Reshaping a minibinder against a DUF1311 protein

The target, a DUF1311 domain-containing protein from Hyphomicrobiales: MSLNDAQGSCSAANADYSAMWDCVRGRVANGTAGMMNNEMGIRYMAYGDALNEQYRAGQVSSAQAKYLLSQELARGNAEFNAKYHPTVCRTQVVFGTLQTMCN

The starting design, a 90-residue helical minibinder: MSREEKLRIVLQQISNALMNEKYNVQILREGVEDDPEWVRTQALKGLRHLEAIERFIEEAEELSPEEKEKLIRKAEELKREYEEILREVS

Predicted complex (target, then binder):
Amino acid sequence: MSLNDAQGSCSAANADYSAMWDCVRGRVANGTAGMMNNEMGIRYMAYGDALNEQYRAGQVSSAQAKYLLSQELARGNAEFNAKYHPTVCRTQVVFGTLQTMCN
Amino acid sequence: MSREEKLRIVLQQISNALMNEKYNVQILREGVEDDPEWVRTQALKGLRHLEAIERFIEEAEELSPEEKEKLIRKAEELKREYEEILREVS
């Protein structure tokens, strides 16, 4: 999935959360990452922006912000699969994190 | 939904879950020096996530035994990476 790839590659290339987030935003803006026009993608972008504000305010480290963003992506993927592939998937809570598992 | 469509969806979900864990491993390595207790907590969660992914792979009727074995190997490689992180923060 291109958004998963964008987050992962931007994270690997940028130790600083703000730089990583600028990388992700750029890929979404130029159409490389394909979640811009759906509810889960819009929410993910807003969540990443809010994390950037928290990061710049010193409230979280880069690693913490990146991890929280990764969890939000996993949540969005789980919600997408539950909504559009319900006959194949079931959603589980694993240690407070929503996970989608499919048969 | 056809069997082929179900297989494609199942593979995509497993691939996404494993890719997410792969990037989580890299993220935790970046945090080892600054917040080792936090890293330890998340690495333990990562091991449990991978165990859940392995159970999902094992239960997926759409997958051949050969495909299951390949995916389990990828999950086990990531578990070893989390274990390396745990040793680093011990």

The site spans a helical face of the target, including N4, Q64, K66, Y67, S70 and N81, and neighboring loops and strands around H85, V88, F95 and C102. The binder meets it mainly with its first two helices. All structures here are computed, and every verdict on binding is a prediction drawn from the modeled interface, not a measurement.

Problem: What do N16E and E62Q do to the starting design?

Solution: The variant outperforms it in silico and becomes the best design so far. In helix 1, N16 only brushes target N4, while the longer E16 also reaches toward target N77 and N81, whose amides could suit a carboxylate. Loop residue 62, previously out of contact, grazes target N103, and binder K6 settles against target V88. Neither replacement can be credited alone.

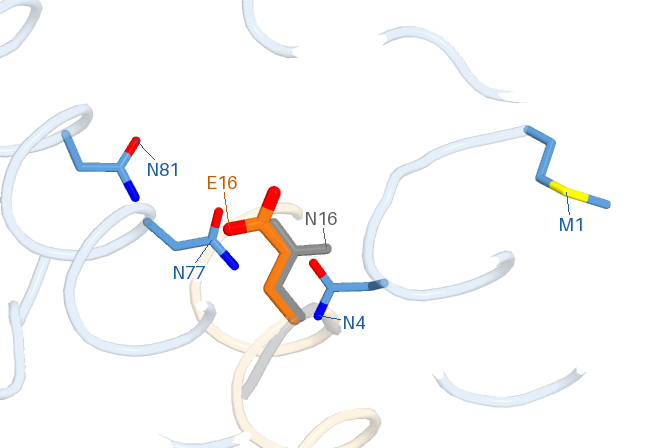
N16E near target N4, N77 and N81, with the old side chain gray, the new one orange and target residues blue. Each close-up shows one of several predicted models, with close polar atoms joined by dashes; only those that persist from model to model count as bonds in the text.

Problem: How does the design fare with Q13E and A52V?

Solution: It holds level in silico, and neither is kept. Binder position 13 stays against target C102 but loses its hydrogen bond to the backbone of target T100. In helix 2, V52 rests on target V94, which alanine only grazes. The loss and gain may cancel, or both may matter little.

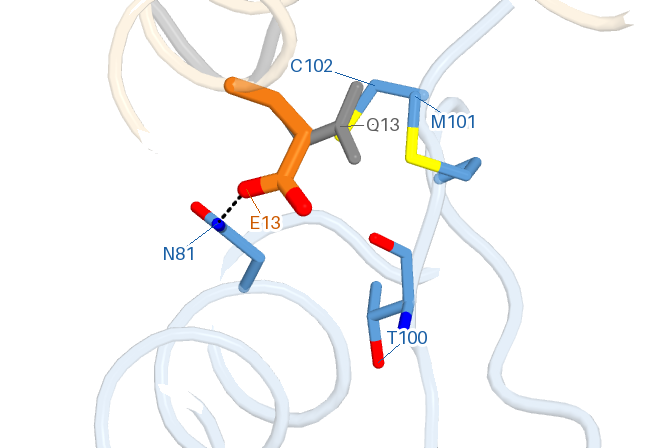
Q13E with target N81, T100, M101 and C102.

Problem: What happens with E30Q and I57V?

Solution: This pair underperforms in silico and is dropped. The salt bridge from binder E30 to target K66 becomes a neutral hydrogen bond. Binder position 57 is off the interface with either side chain, though shortening it could loosen the binder's own packing. The trial cannot separate these possibilities.

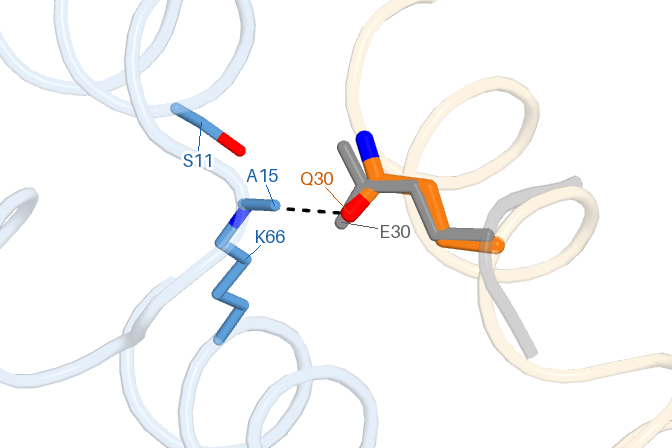
E30Q with target S11, A15 and K66.

Problem: What comes of combining E16Q and G31R?

Solution: The variant underperforms by a wide margin in silico and is discarded. It cannot be placed reliably on the target, so its contacts are unknown. Binder G31 sits close to target A63, where arginine might be too bulky, while E16Q removes a charge near target N77 and N81. Either could contribute.

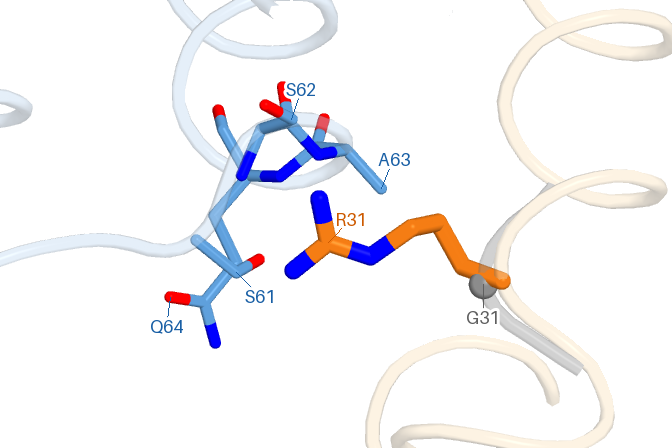
G31R, laid onto the earlier design's pose, near target S61, S62, A63 and Q64.

Problem: How do Q13I, N20T and Y82F affect the design?

Solution: Together they outperform the best design so far in silico, and all are carried forward. Binder I13 gives up glutamine's contacts with target T100 and C102 to lie against target N81. T20 trades hydrogen bonds to target S70 for light contact with target N4, S70 and A74. Position 82, in binder helix 3, stays off the interface.

Elsewhere, binder I9 gains contact with target V88, while binder R48 and F56 leave target F95 and M101. A nonpolar side chain may sit more comfortably at 13, but the contacts do not clearly explain the gain.

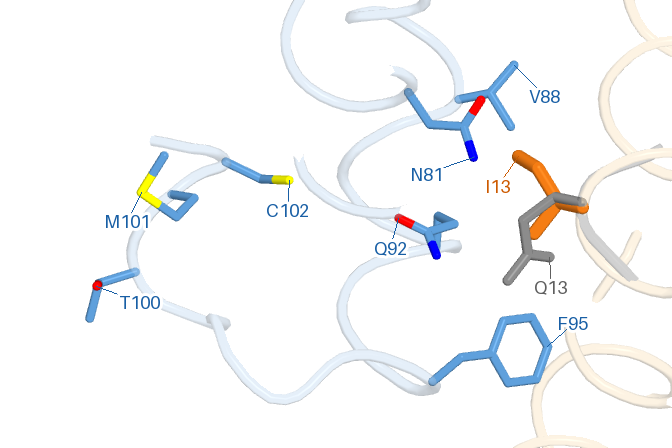
Q13I with target N81, V88, T100 and C102.

Problem: What follows from trimming side chains with E30A, K45A and A52G?

Solution: Performance is about unchanged in silico, and the replacements are set aside. Binder A30 loses the salt bridge to target K66, position 45 still skims target Y67, and position 52 is out of contact before and after. The bridge appears dispensable here, which makes it a doubtful explanation for the earlier setback with E30Q and I57V.

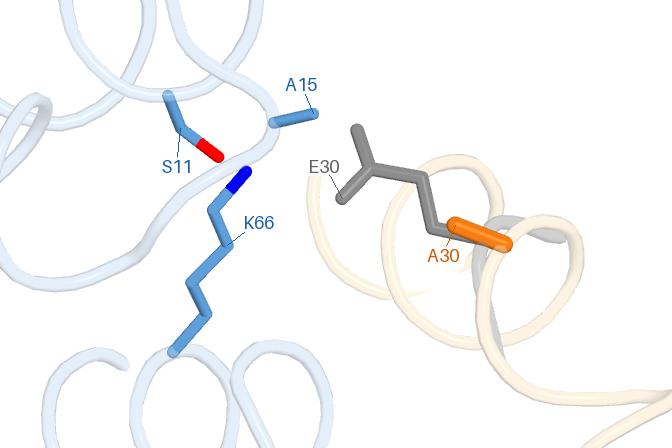
E30A with target S11, A15 and K66.

Problem: Do I9V, E16T and Y23F change the picture?

Solution: The result is a tie in silico, so none is kept. Binder V9 covers target H85 and V88 as isoleucine does, and F23 lies over target G8 without needing tyrosine's hydroxyl. T16 loses the hydrogen bond that E16 makes to target N81 in the best design so far, suggesting that this bond is not essential.

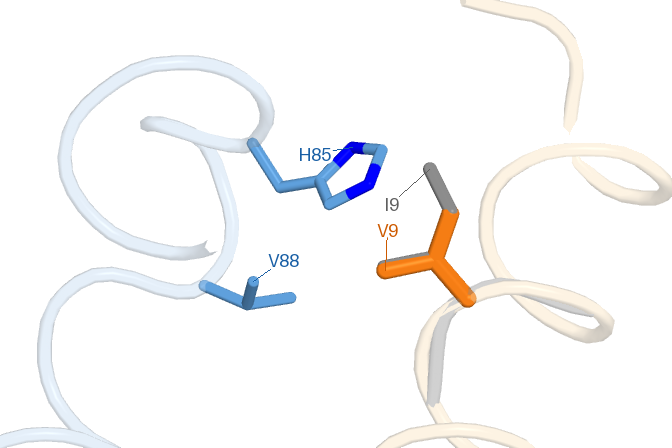
I9V with target H85 and V88.

Problem: Where do Y23N, D35E and H49E take the design?

Solution: This combination outperforms in silico and becomes the best design so far. Binder N23 exchanges ring contact with target G8 for a hydrogen bond to the backbone of target N4. In the loop after helix 1, the longer E35 keeps the bond to target Q64, leans on that residue and also bonds to target S61. E49 bonds to target T97, where histidine makes no lasting contact.

Nearby, binder T20 and Q42 gain hydrogen bonds to target N4 and Y67, and binder E30 nestles against target K66. Better-matched polar groups plausibly explain the gain, although no single replacement is isolated.

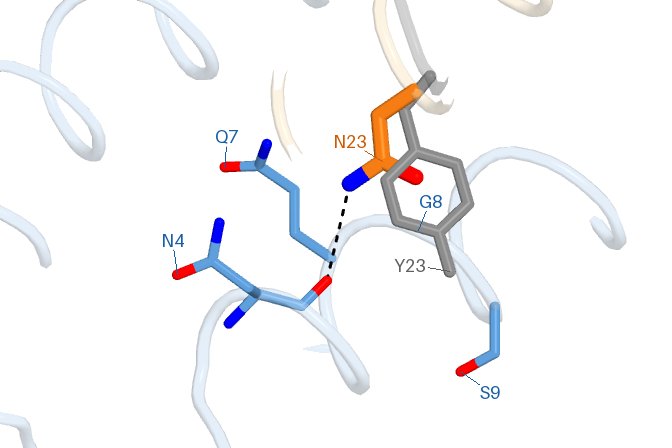
Y23N with target N4, Q7, G8 and S9.

Problem: What is the effect of I27F and L28N?

Solution: The design underperforms in silico, and both are rejected. Binder I27 fits against target A63, K66 and Y67. The larger F27 keeps K66 but shifts toward target S11 and S70, leaving A63 and Y67. Binder position 28 only brushes target Y67 either way. Lost nonpolar cover on that tyrosine is a plausible cause, though asparagine at 28 could also weaken the helix.

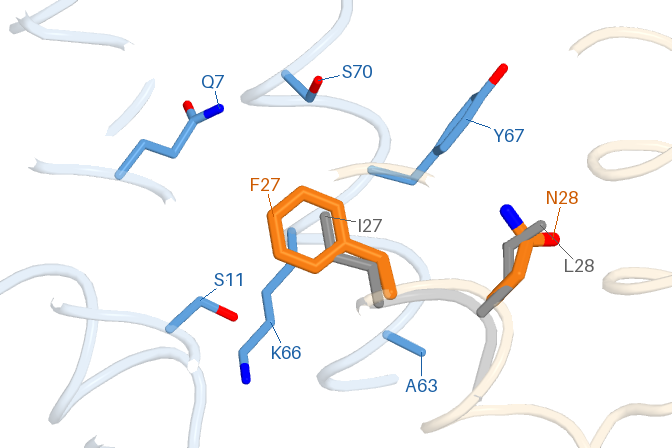
I27F and L28N with target S11, A63, K66, Y67 and S70.

Problem: How does the interface respond to I9L and Q12K?

Solution: The variant roughly matches the best design so far in silico and is not kept. Binder L9 preserves the contact with target H85 and V88, and K12 turns a glancing approach to target N81 into a hydrogen bond. Further along helix 1, binder M19, T20 and N23 lose their hold on target N4, perhaps offsetting the new bond.

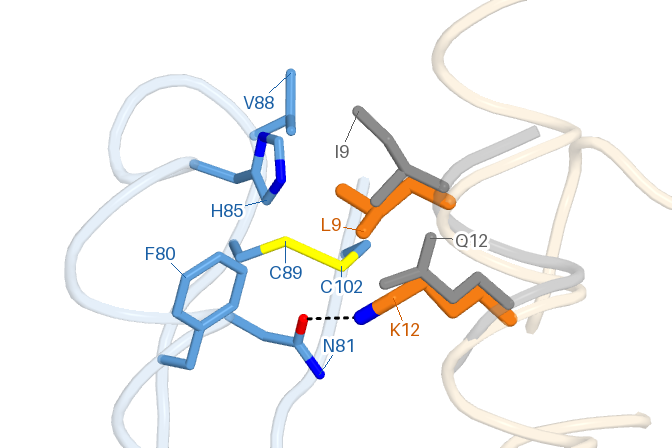
I9L and Q12K with target N81, H85 and V88.

Problem: What results from I9N, N23Q and W38I?

Solution: In silico the variant underperforms severely, with no dependable placement on the target, and is discarded. Binder position 9 turns polar where it covered target H85 and V88. Position 23 grows longer where it bonded to the backbone of target N4, and position 38 loses the ring that spanned target A63, Q64 and Y67. Disturbing such widely spaced contacts together may be too much, but the blame cannot be divided.

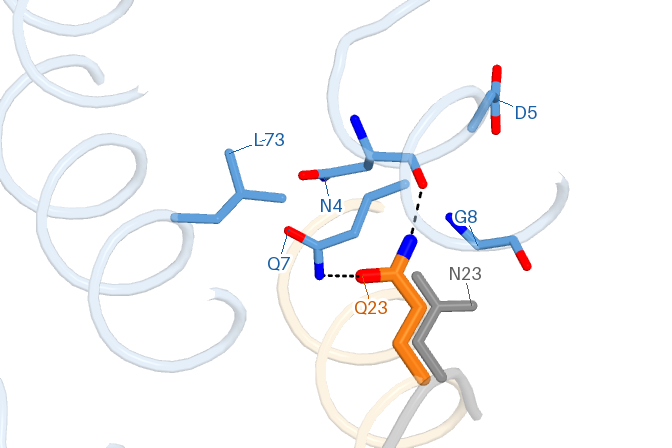
N23Q with target N4, D5, Q7 and G8.

Problem: What happens when helix 2 takes W38L, Q42L and R55W?

Solution: They come out about even in silico and are not adopted. Binder L38 retains only target Q64 from tryptophan's footprint, and L42 touches target Y67 without glutamine's hydrogen bond. Binder E30 also loses its snug contact with target K66. In possible compensation, W55 newly reaches target M101 and binder K45 bonds to target Y67.

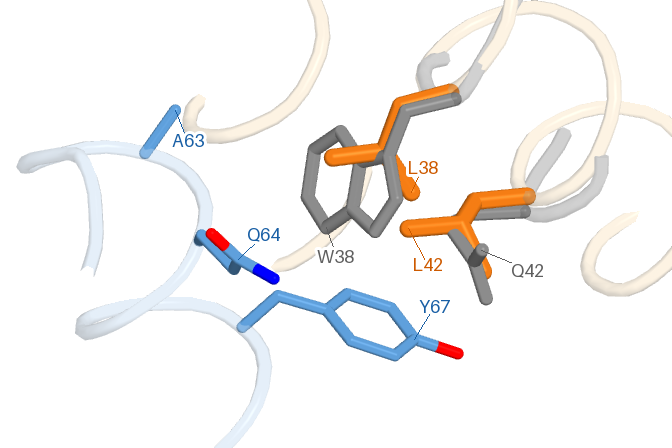
W38L and Q42L with target A63, Q64 and Y67.

Problem: How do W38Q and R55G fare?

Solution: The predicted standing hardly moves, and neither is retained. Binder Q38 leaves target A63 and Y67 but hydrogen-bonds to target Q64, while position 55 remains off the interface. Binder E35 and Q42 lose their bonds to target Q64 and Y67, and binder E16 slips from target N77. Meanwhile, binder I13 and L28 settle against target C89 and Y67. Tryptophan at 38 therefore looks replaceable when neighbors can adjust.

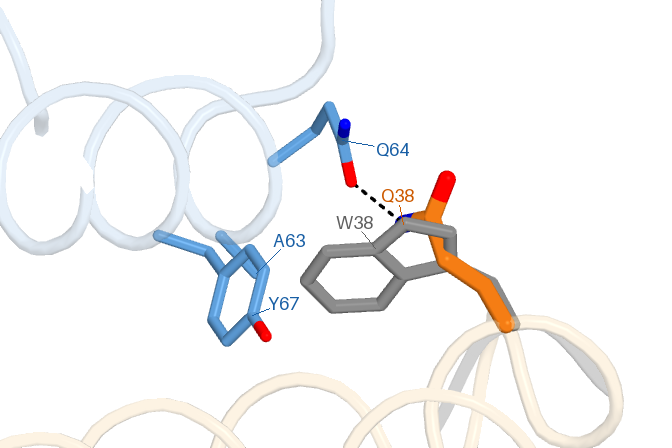
W38Q with target A63, Q64 and Y67.

Problem: What do M19S, Q26Y and E49N bring?

Solution: There is no clear change in silico, so the design stays as it is. Binder S19 only grazes target N4, Y26 loses glutamine's contact with target A12, and the shorter N49 no longer bonds to target T97. Binder N23 also loses its backbone bond to target N4. The contacts do not explain why these losses cost so little.

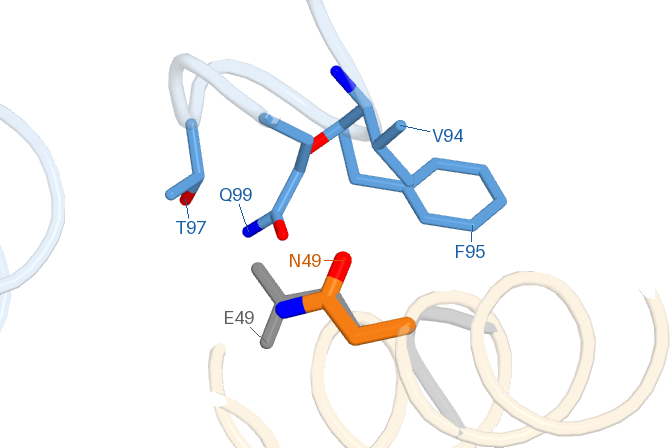
E49N with target V94, F95, T97 and Q99.

Problem: Does the design shift with Q12H and I13L?

Solution: It performs much the same in silico, and both are left behind. Binder H12 gives up a faint contact with target N81. L13 lies against target N81 and C102, just as I13 does in the best design so far, and binder E16 gains a hydrogen bond to target N77. Either aliphatic shape seems to fit at 13.

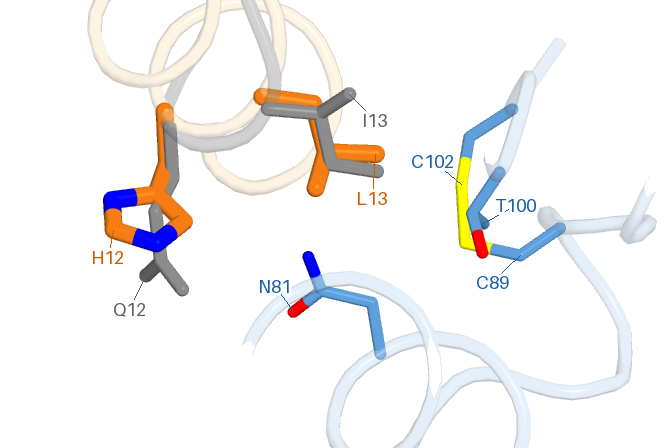
I13L and Q12H with target N81, C89, T100 and C102.

Problem: What is the outcome of E49K, A52M and F56H?

Solution: The trial is a draw in silico, and none carries forward. Binder K49 loses the bond to target T97 and drifts toward target Y67, which loses its bond to binder Q42. M52 is long enough to reach target V94 and Q99. H56 keeps phenylalanine's contact with target C102, bonds to its backbone and also touches target M101. These gains may simply balance the losses.

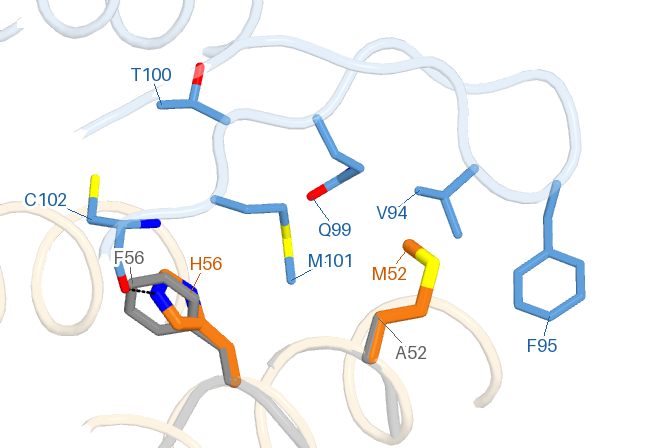
F56H and A52M with target V94, Q99, M101 and C102.

Problem: What do the acidic replacements N24D and K45E do?

Solution: They neither outperform nor underperform appreciably in silico and are not kept. Binder D24 preserves asparagine's contact with target Y67 and its bond to target S70, adding a bond to target Q71. E45 makes only glancing contacts, to target Y67, F95 and G96 instead of Y67, Q71 and T97. Binder E30 sits less closely against target K66. The extra hydrogen bond brings no evident net benefit.

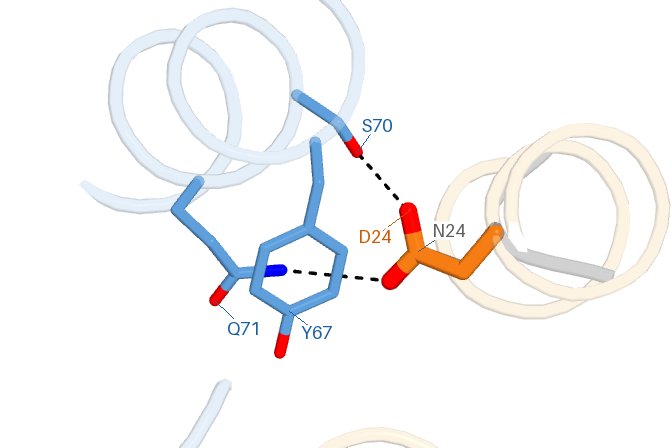
N24D with target Y67, S70 and Q71.

The overall best comes from the eighth trial and carries Q13I, N16E, N20T, Y23N, D35E, H49E, E62Q and Y82F. It far outperforms the starting design in silico, and its interface is predicted with confidence.

Its sequence: MSREEKLRIVLQIISEALMTEKNNVQILREGVEDEPEWVRTQALKGLRELEAIERFIEEAEQLSPEEKEKLIRKAEELKREFEEILREVS

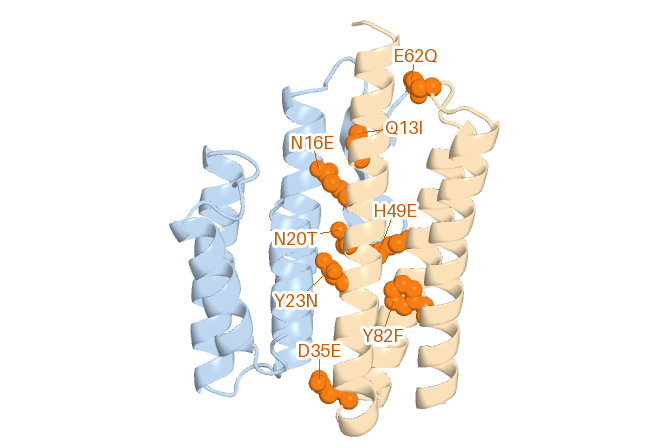
The final complex, with the target pale blue, the binder pale orange and side chains that differ from the start as orange spheres.

For this target, the predictions favor aliphatic side chains along binder helix 1: isoleucine, valine or leucine at 9 against target H85 and V88, isoleucine or leucine at 13 against target N81 and C102, and isoleucine at 27 against target A63, K66 and Y67. Asparagine or aspartate at binder 24 can both touch target Y67 and bond to target S70.

Around these, the favored design places polar groups: binder T20 and N23 toward target N4, binder E16 toward target N81, binder E35 toward target S61 and Q64, and binder E49 toward target T97. These arrived in combinations, and several of their bonds can be lost at little predicted cost. Binder positions 30, 38 and 42 are also accommodating, despite their prominent contacts.

The predictions argue against arginine at binder 31, an aromatic ring at 27, a polar residue at 9 and glutamine at 23, and they counsel caution with E16Q, L28N, E30Q, W38I and I57V. Each was tried only alongside other replacements, so each remains a suspect rather than an established cause.